# Interface mutations in a minibinder against 5-carboxymethyl-2-hydroxymuconate Delta-isomerase

The binder covers a surface of 5-carboxymethyl-2-hydroxymuconate Delta-isomerase where helices carrying nonpolar and charged side chains are bordered by loops. The 74-residue minibinder meets it with helices 1 and 3. All structures and binding outcomes described here come from computation, not experiment.

Target sequence: MPQITVDYSAELDDSFDRRGFALALHPLVAETVTTKIAACKTRFRRVEDFVAGDAAAGDAVLHISIAMLPGRSEETKARLTSSVLELAAAHLGPGPDVTVHASAETRDLDPSYDKR

Starting binder: GEREAQDDRFLRDFREFLKLAVRLARELPGKSREEIEAVIKEAVKDSPKADYFVAVVLKIVLRFIRVNKRRAAQ

In silico complex, binder last:
């Protein structure tokens, strides 16, 4: 049931190993929140235009949203977002030449959530 | 319980082995994939999730080495 969305700016096309990140991410999520790897689905959305604050030129965004059914503790959610950011940083490699504004959050799926 | 202890162990190993990936990328440039993998396997062998950590760490290390080689050649 984890539905994962990764927003990333175009500046990261060559520096961010997206498939490697997703394949490492799914076991991390499954272990942390007690679910199956097969239930994790990750989509990547390329952000064409990004502005940070008062127009810092050349900055990049990386935002990870993990939607799960409700019921996990705040501690578990915090452990998840922290480890997800560590994993993302490792998949940016030695680092791009730009500042990367990285963030992660969990969201509760509506109780009407269903899947096939 | 056992589940909570397992979660704590996994996350401790996770953090340790991500740090290992960065260190190995600095220490092992010029080594073969097989040599790097062997070092990783020995380092993570006691983890309950050793196969996962081998796969993740190896991919990170090889990518770091490839990127660093390209930058040095420029």
């Amino acid at each position: 049931m984890p539905q994962i969305t990764v927003d990333y700016s175009a500046e990261l096309d060559d520096s961010f190993d997206r498939r490697g990140f997703a394949l490492a991410l799914h076991p991390l999520v499954a272990e942390t929140v007690t679910t199956k790897i097969a239930a994790c689905k990750t989509r990547f959305r390329r952000v064409e235009d990004f502005v940070a604050g008062d127009a810092a030129a050349g900055d990049a965004v990386l935002h990870i949203s993990i939607a799960m059914l409700p019921g996990r503790s705040e501690e578990t959610k915090a452990r998840l977002t922290s480890s997800v950011l560590e994993l993302a940083a490792a998949h940016l490699g030695p680092g791009p030449d730009v500042t990367v504004h990285a963030s992660a959050e969990t969201r509760d799926l509506d109780p009407s959530y269903d899947k096939r | 319980g056992e589940r909570e202890a397992q979660d704590d162990r996994f996350l401790r190993d996770f953090r340790e082995f991500l740090k290992l990936a960065v260190r190995l990328a600095r220490e092992l440039p010029g080594k073969s994939r097989e040599e790097i993998e062997a070092v990783i396997k020995e380092a993570v062998k006691d983890s309950p999730k050793a196969d996962y950590f081998v796969a993740v760490v190896l991919k990170i290390v090889l990518r770091f080495i490839r990127v660093n080689k390209r930058r040095a050649a420029q």

Each variant is built from and compared with the incumbent, the best design so far, which is initially the starting binder. Mutations always refer to the binder.

## Q6F and R63L

The Q6F/R63L variant is predicted to be by far the weaker binder. In the incumbent, Q6 has no steady partner, while R63 lies against target D17 and hydrogen-bonds to the S15 backbone. Leucine cannot make that bond, but the variant has no reliable pose, and neither mutation is isolated.

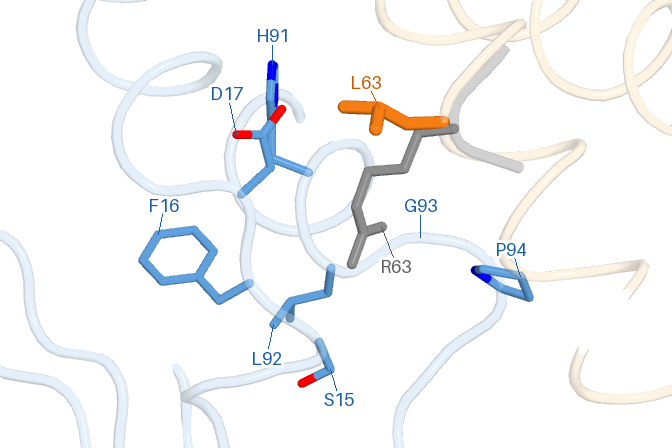
R63L overlaid on the incumbent's pose, with the old side chain gray, the new one orange and target residues, including S15 and D17, blue. Throughout, dashed lines are the polar contacts of just the one model drawn; the description keeps to bonds found in a majority of the models.

## V56A and F64R

Modelled binding after V56A and F64R is far worse than the incumbent's. Binder V56 originally touches target A24, and binder F64 covers target G93 and P94. Both mutations reduce nonpolar character, which may explain why the variant finds no convincing placement.

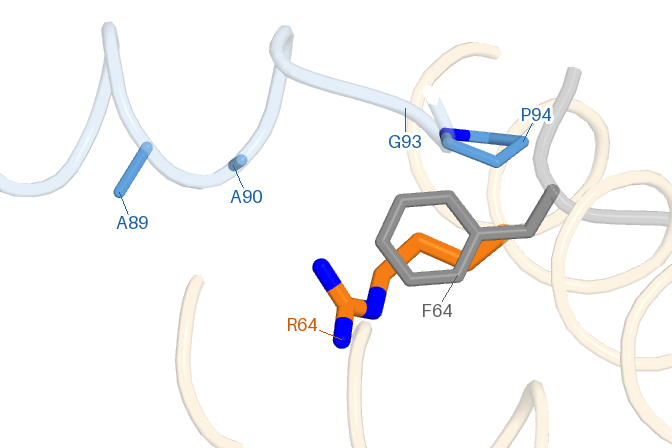
F64R beside target A90, G93 and P94.

## L11Y and R63H

Predicted binding strength for L11Y/R63H seems far lower than the incumbent's. Tyrosine adds bulk where binder L11 rests against target R79, and histidine lacks arginine's reach toward target S15. Either could matter, as the bound geometry is unresolved.

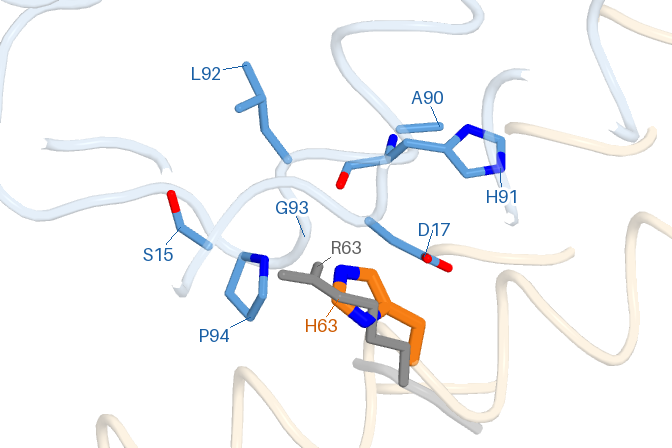
R63H overlaid on the incumbent's pose, near target S15, D17 and H91.

## F10M and N68I

Once F10M and N68I are in the sequence, expected affinity is far lower. Binder F10 sits against target L28 and E31, whereas binder N68 only grazes target P94. Losing the ring is a plausible cause, though the mutations come together and yield no dependable pose.

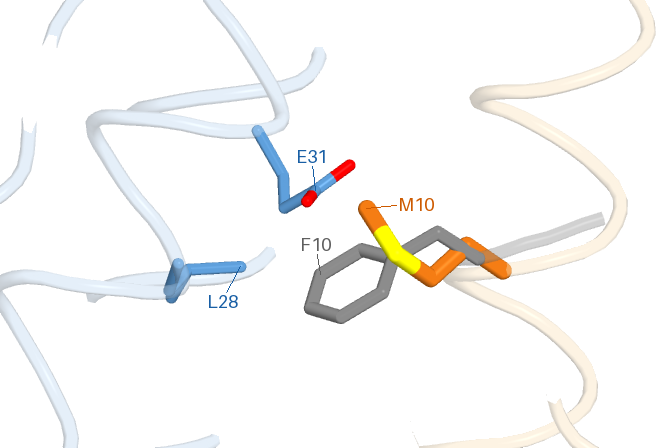
F10M overlaid on the incumbent's pose, near target L28 and E31.

## F10Y

The F10Y variant is predicted to bind far less tightly than the incumbent. An added hydroxyl is enough to leave its placement uncertain. The space beside target L28 and E31 may be too tight for the group, or may bury it without a partner.

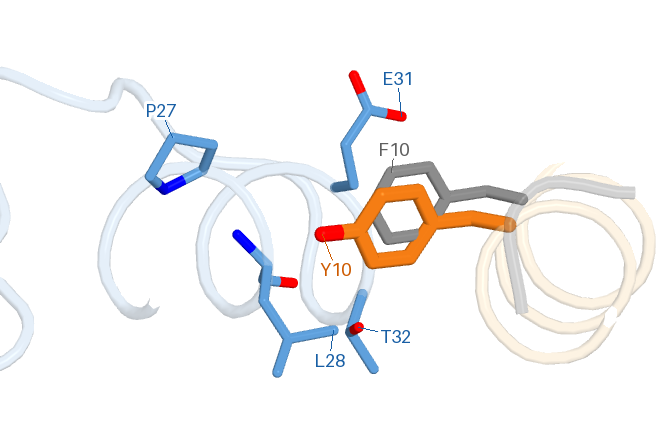
F10Y overlaid on the incumbent's pose, near target L28, E31 and T32.

## L11F and N68L

The L11F/N68L variant is computed to be much the weaker binder. It has no trustworthy pose. As with L11Y, a ring replaces the leucine against target R79, hinting at limited room, but both cases include a second mutation.

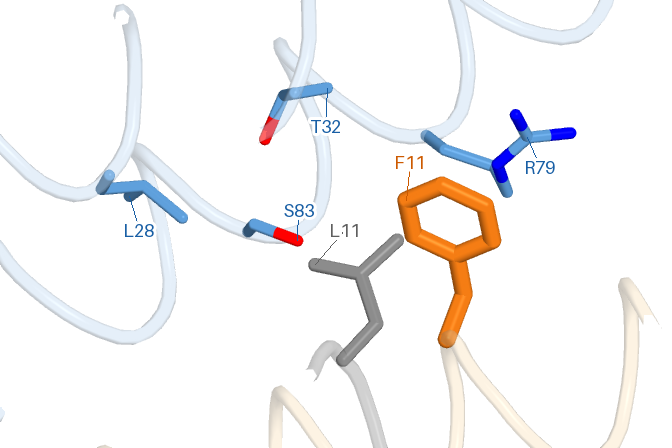
L11F among target L28, T32, R79 and S83.

## Q6R and F64R

Predicted binding after Q6R and F64R is on par with the incumbent's. Binder R6 brushes target E31. Binder R64 keeps the contacts with target G93 and P94 and adds a hydrogen bond to the A90 backbone. The salt bridge to target R79 passes from binder D8 to D7. These changes bring no evident net benefit, and the starting binder remains the incumbent.

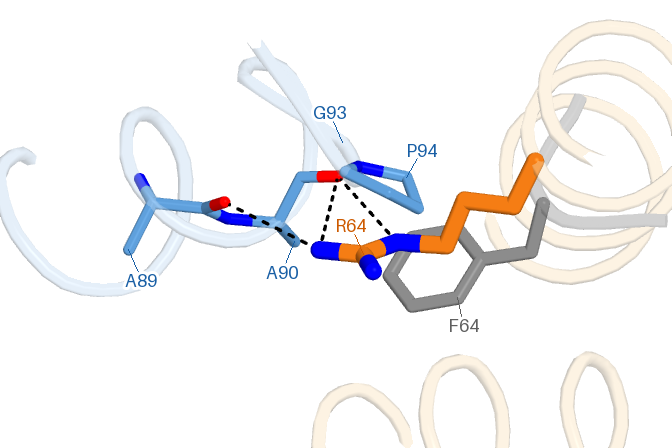
F64R near target A89, A90, G93 and P94.

## L18M and V56W

Modelled binding strength for L18M/V56W appears far below the incumbent's. Binder L18 originally meets target E86, and binder V56 meets target A24. Tryptophan may be too large for valine's place, although the variant's uncertain geometry cannot confirm this.

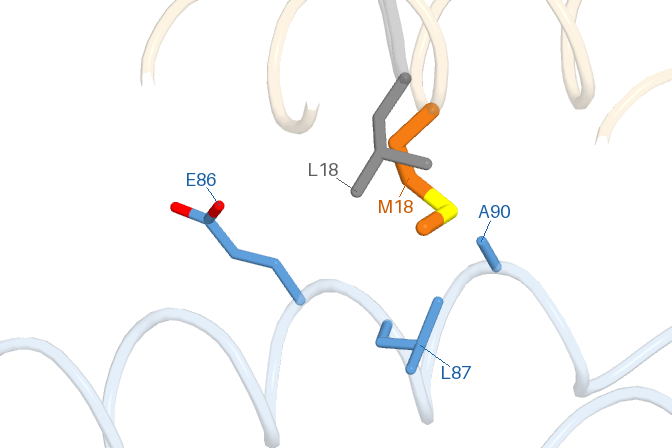
L18M beside target E86, L87 and A90.

## R63F and F64R

With R63F and F64R in place, expected affinity is far higher. Binder F63 gives up arginine's hydrogen bond but spreads across target S15, F16 and D17. Binder R64 bonds to the target backbone at A90 and L92, and binder R70 now bonds to it at D14.

The pair plausibly matches a flat ring to one loop and a hydrogen-bond donor to the free carbonyls at a helix end. Earlier F64R variants bring no gain, but R63F is never tested alone, so the credit is shared. Both mutations enter the new incumbent.

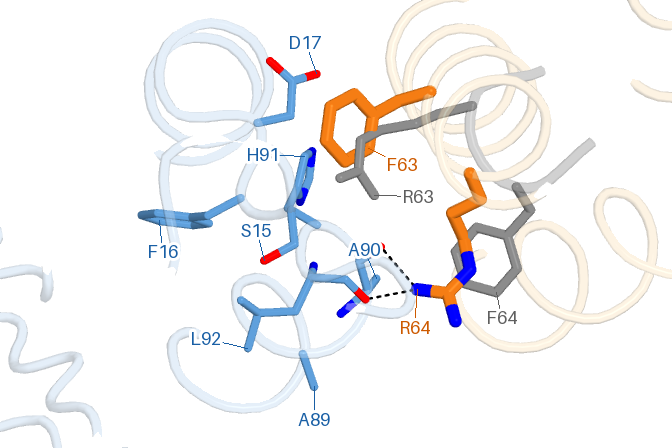
R63F and F64R with target S15, F16, D17, A90 and L92.

## Y52I

The Y52I variant is modelled as binding far less tightly than the incumbent. Binder Y52 lies against target A24 and P27 and hydrogen-bonds to the A24 backbone. Isoleucine retains only the P27 contact and the binder shifts, suggesting that tyrosine's reach and hydroxyl help position helix 3.

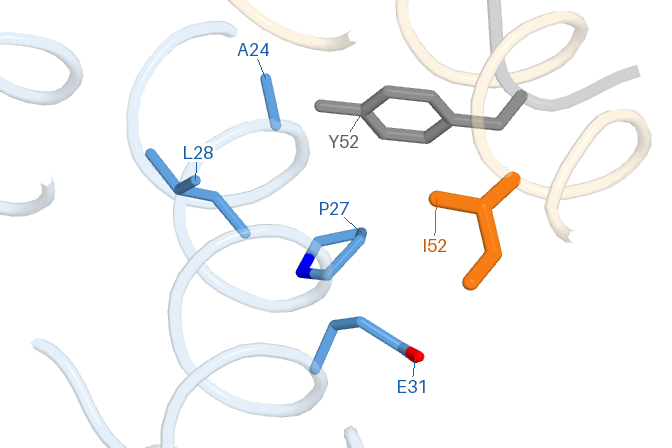
Y52I near target A24, P27 and L28.

## R70Y

The R70Y variant is predicted to be the weaker binder. Tyrosine finds no lasting partner, so the bond to the target D14 backbone disappears, as does binder R71's bond to target G95. A long, flexible donor probably reaches this edge more easily.

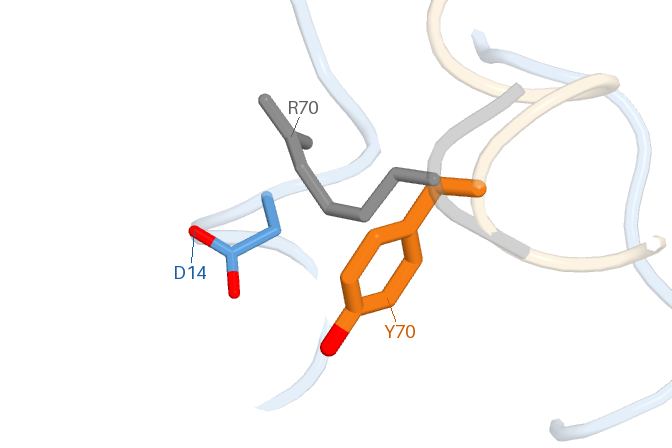
R70Y beside target D14.

## R3P and V67P

Computed binding after R3P and V67P is far worse than the incumbent's. Binder R3's hydrogen bond to target T34 is lost, along with binder V67's packing against target G93 and P94. Neither proline engages the target, and the binder moves. Proline lacks the backbone NH that helices use for hydrogen bonding, so distortion may also contribute.

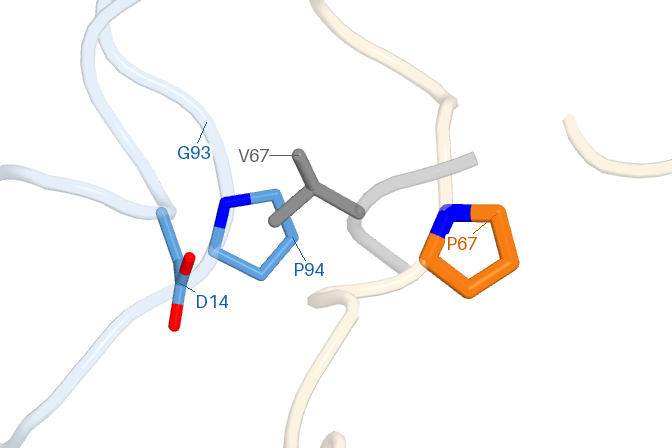
V67P near target D14, G93 and P94.

## K59N and N68A

Predicted binding strength for K59N/N68A seems higher than the incumbent's. Binder K59 forms a salt bridge with target D17 and touches G20, while its replacement simply hydrogen-bonds to D17. Binder A68 keeps little of asparagine's contact with target P94. These sparser contacts do not explain the gain. Both mutations are carried forward.

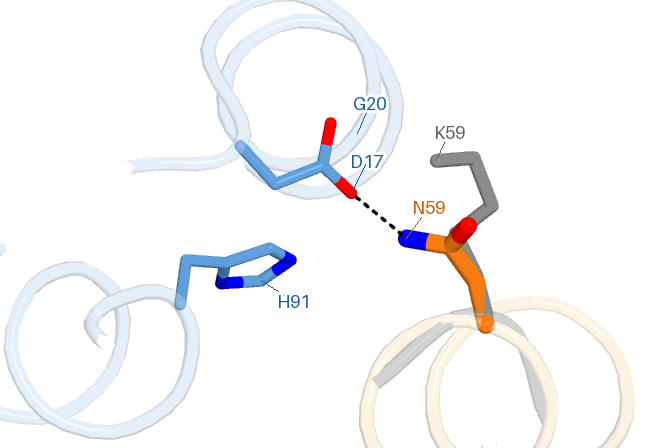
K59N with target D17, G20 and H91.

## F14K

Once F14K is introduced, expected affinity is lower. Binder F14 nestles against target L28, S83 and L87. Lysine gains a salt bridge to target E86 but loses L87, and the charge pair apparently cannot repay the lost nonpolar packing.

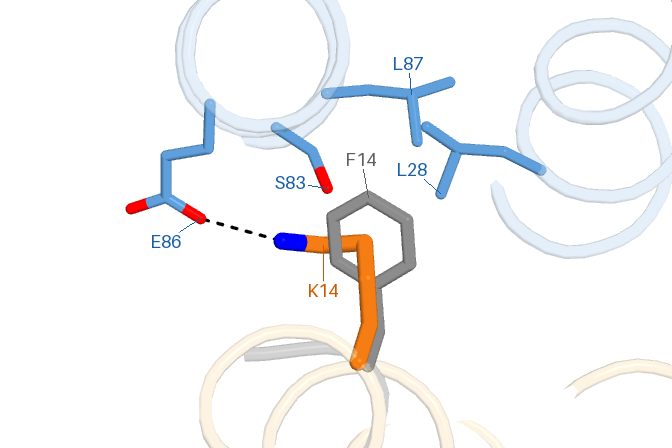
F14K among target L28, S83, E86 and L87.

## F14W and R70N

The F14W/R70N variant is predicted to bind less tightly than the incumbent. Tryptophan keeps phenylalanine's target partners, while the short asparagine loses the bond to target D14. That loss echoes R70Y, but a cost from the larger ring cannot be excluded.

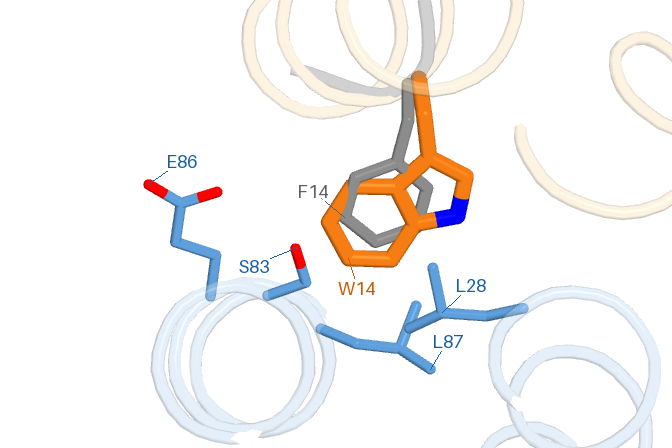
F14W beside target L28, S83 and L87.

## F14Y

The F14Y variant is computed to be the weaker binder. Tyrosine hydrogen-bonds to the target A24 backbone and keeps L28 and L87, but leaves S83. Binder Y52 also stops packing against target A24, as in both other variants at position 14, so phenylalanine may best suit the neighbouring contacts.

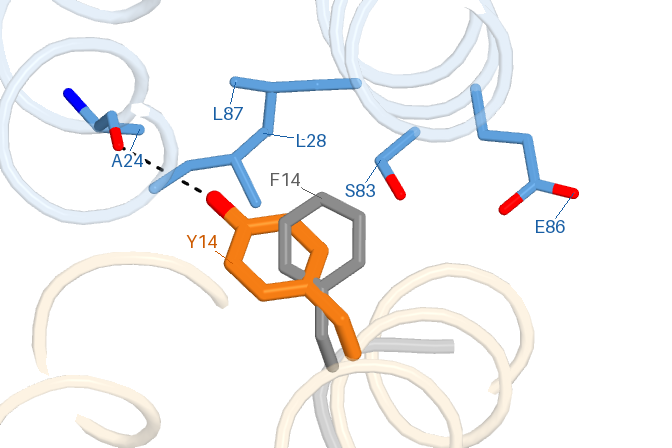
F14Y near target A24, L28, S83 and L87.

## I60F and R71E

Modelled binding after I60F and R71E is far worse than the incumbent's. Binder I60 contacts target A90 and H91, but phenylalanine retains only A90. Binder R71 runs along target P94 to P96, a loop that glutamate merely skims. A poorly fitting ring or repulsion from target D97 could be responsible.

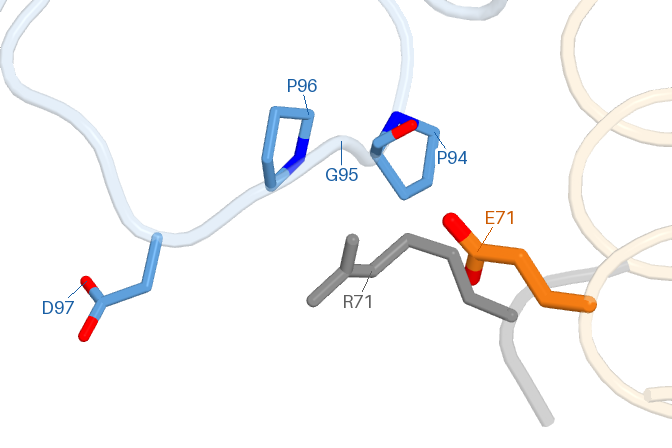
R71E beside target P94, G95, P96 and D97.

## D7T

Predicted binding strength for D7T appears higher than the incumbent's. Binder D7 has no stable partner, whereas threonine hydrogen-bonds to the target E31 backbone. Binder Q6 also bonds to E31, although binder K49 loses its salt bridge there. Removing a negative charge near this glutamate probably helps, and D7T is retained.

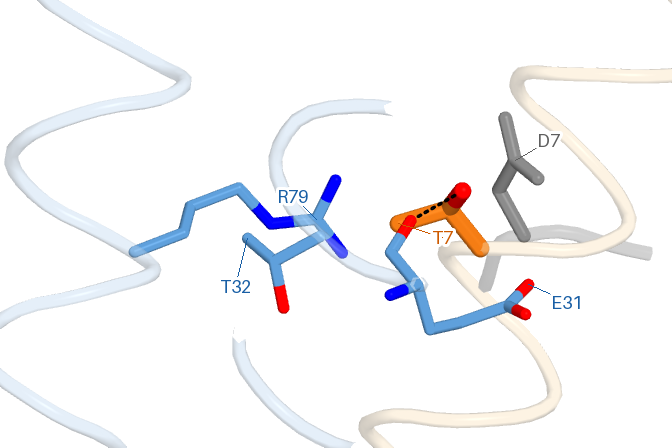
D7T with target E31, T32 and R79.

## The resulting design

The best design carries D7T, K59N, R63F, F64R and N68A, and is predicted to bind far better than the starting binder, with a confidently modelled interface.

Final binder: GEREAQTDRFLRDFREFLKLAVRLARELPGKSREEIEAVIKEAVKDSPKADYFVAVVLNIVLFRIRVAKRRAAQ

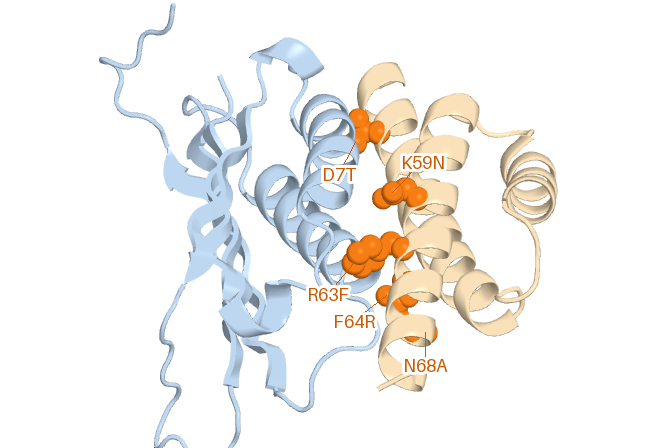
The whole complex, with the target pale blue, the binder pale orange and side chains that differ from the start as orange spheres.

## What this target wants from a binder

On binder helix 1, the predictions favor phenylalanine at positions 10 and 14, against the nonpolar surface around target L28. Even tyrosine is worse at either site. Binder position 7 does better with neutral threonine than with aspartate beside target E31.

On helix 3, they favor Y52 for both packing and hydrogen bonding, aromatic F63 paired with R64, and R70, with both arginines donating bonds to the target backbone. Binder N59 and A68 are favored as a pair.

With less certainty, because the mutations come in pairs, the predictions support keeping the binder's aliphatic L11, V56 and I60. They argue against rings at those positions, an acidic residue at 71, and prolines in the contacting helices.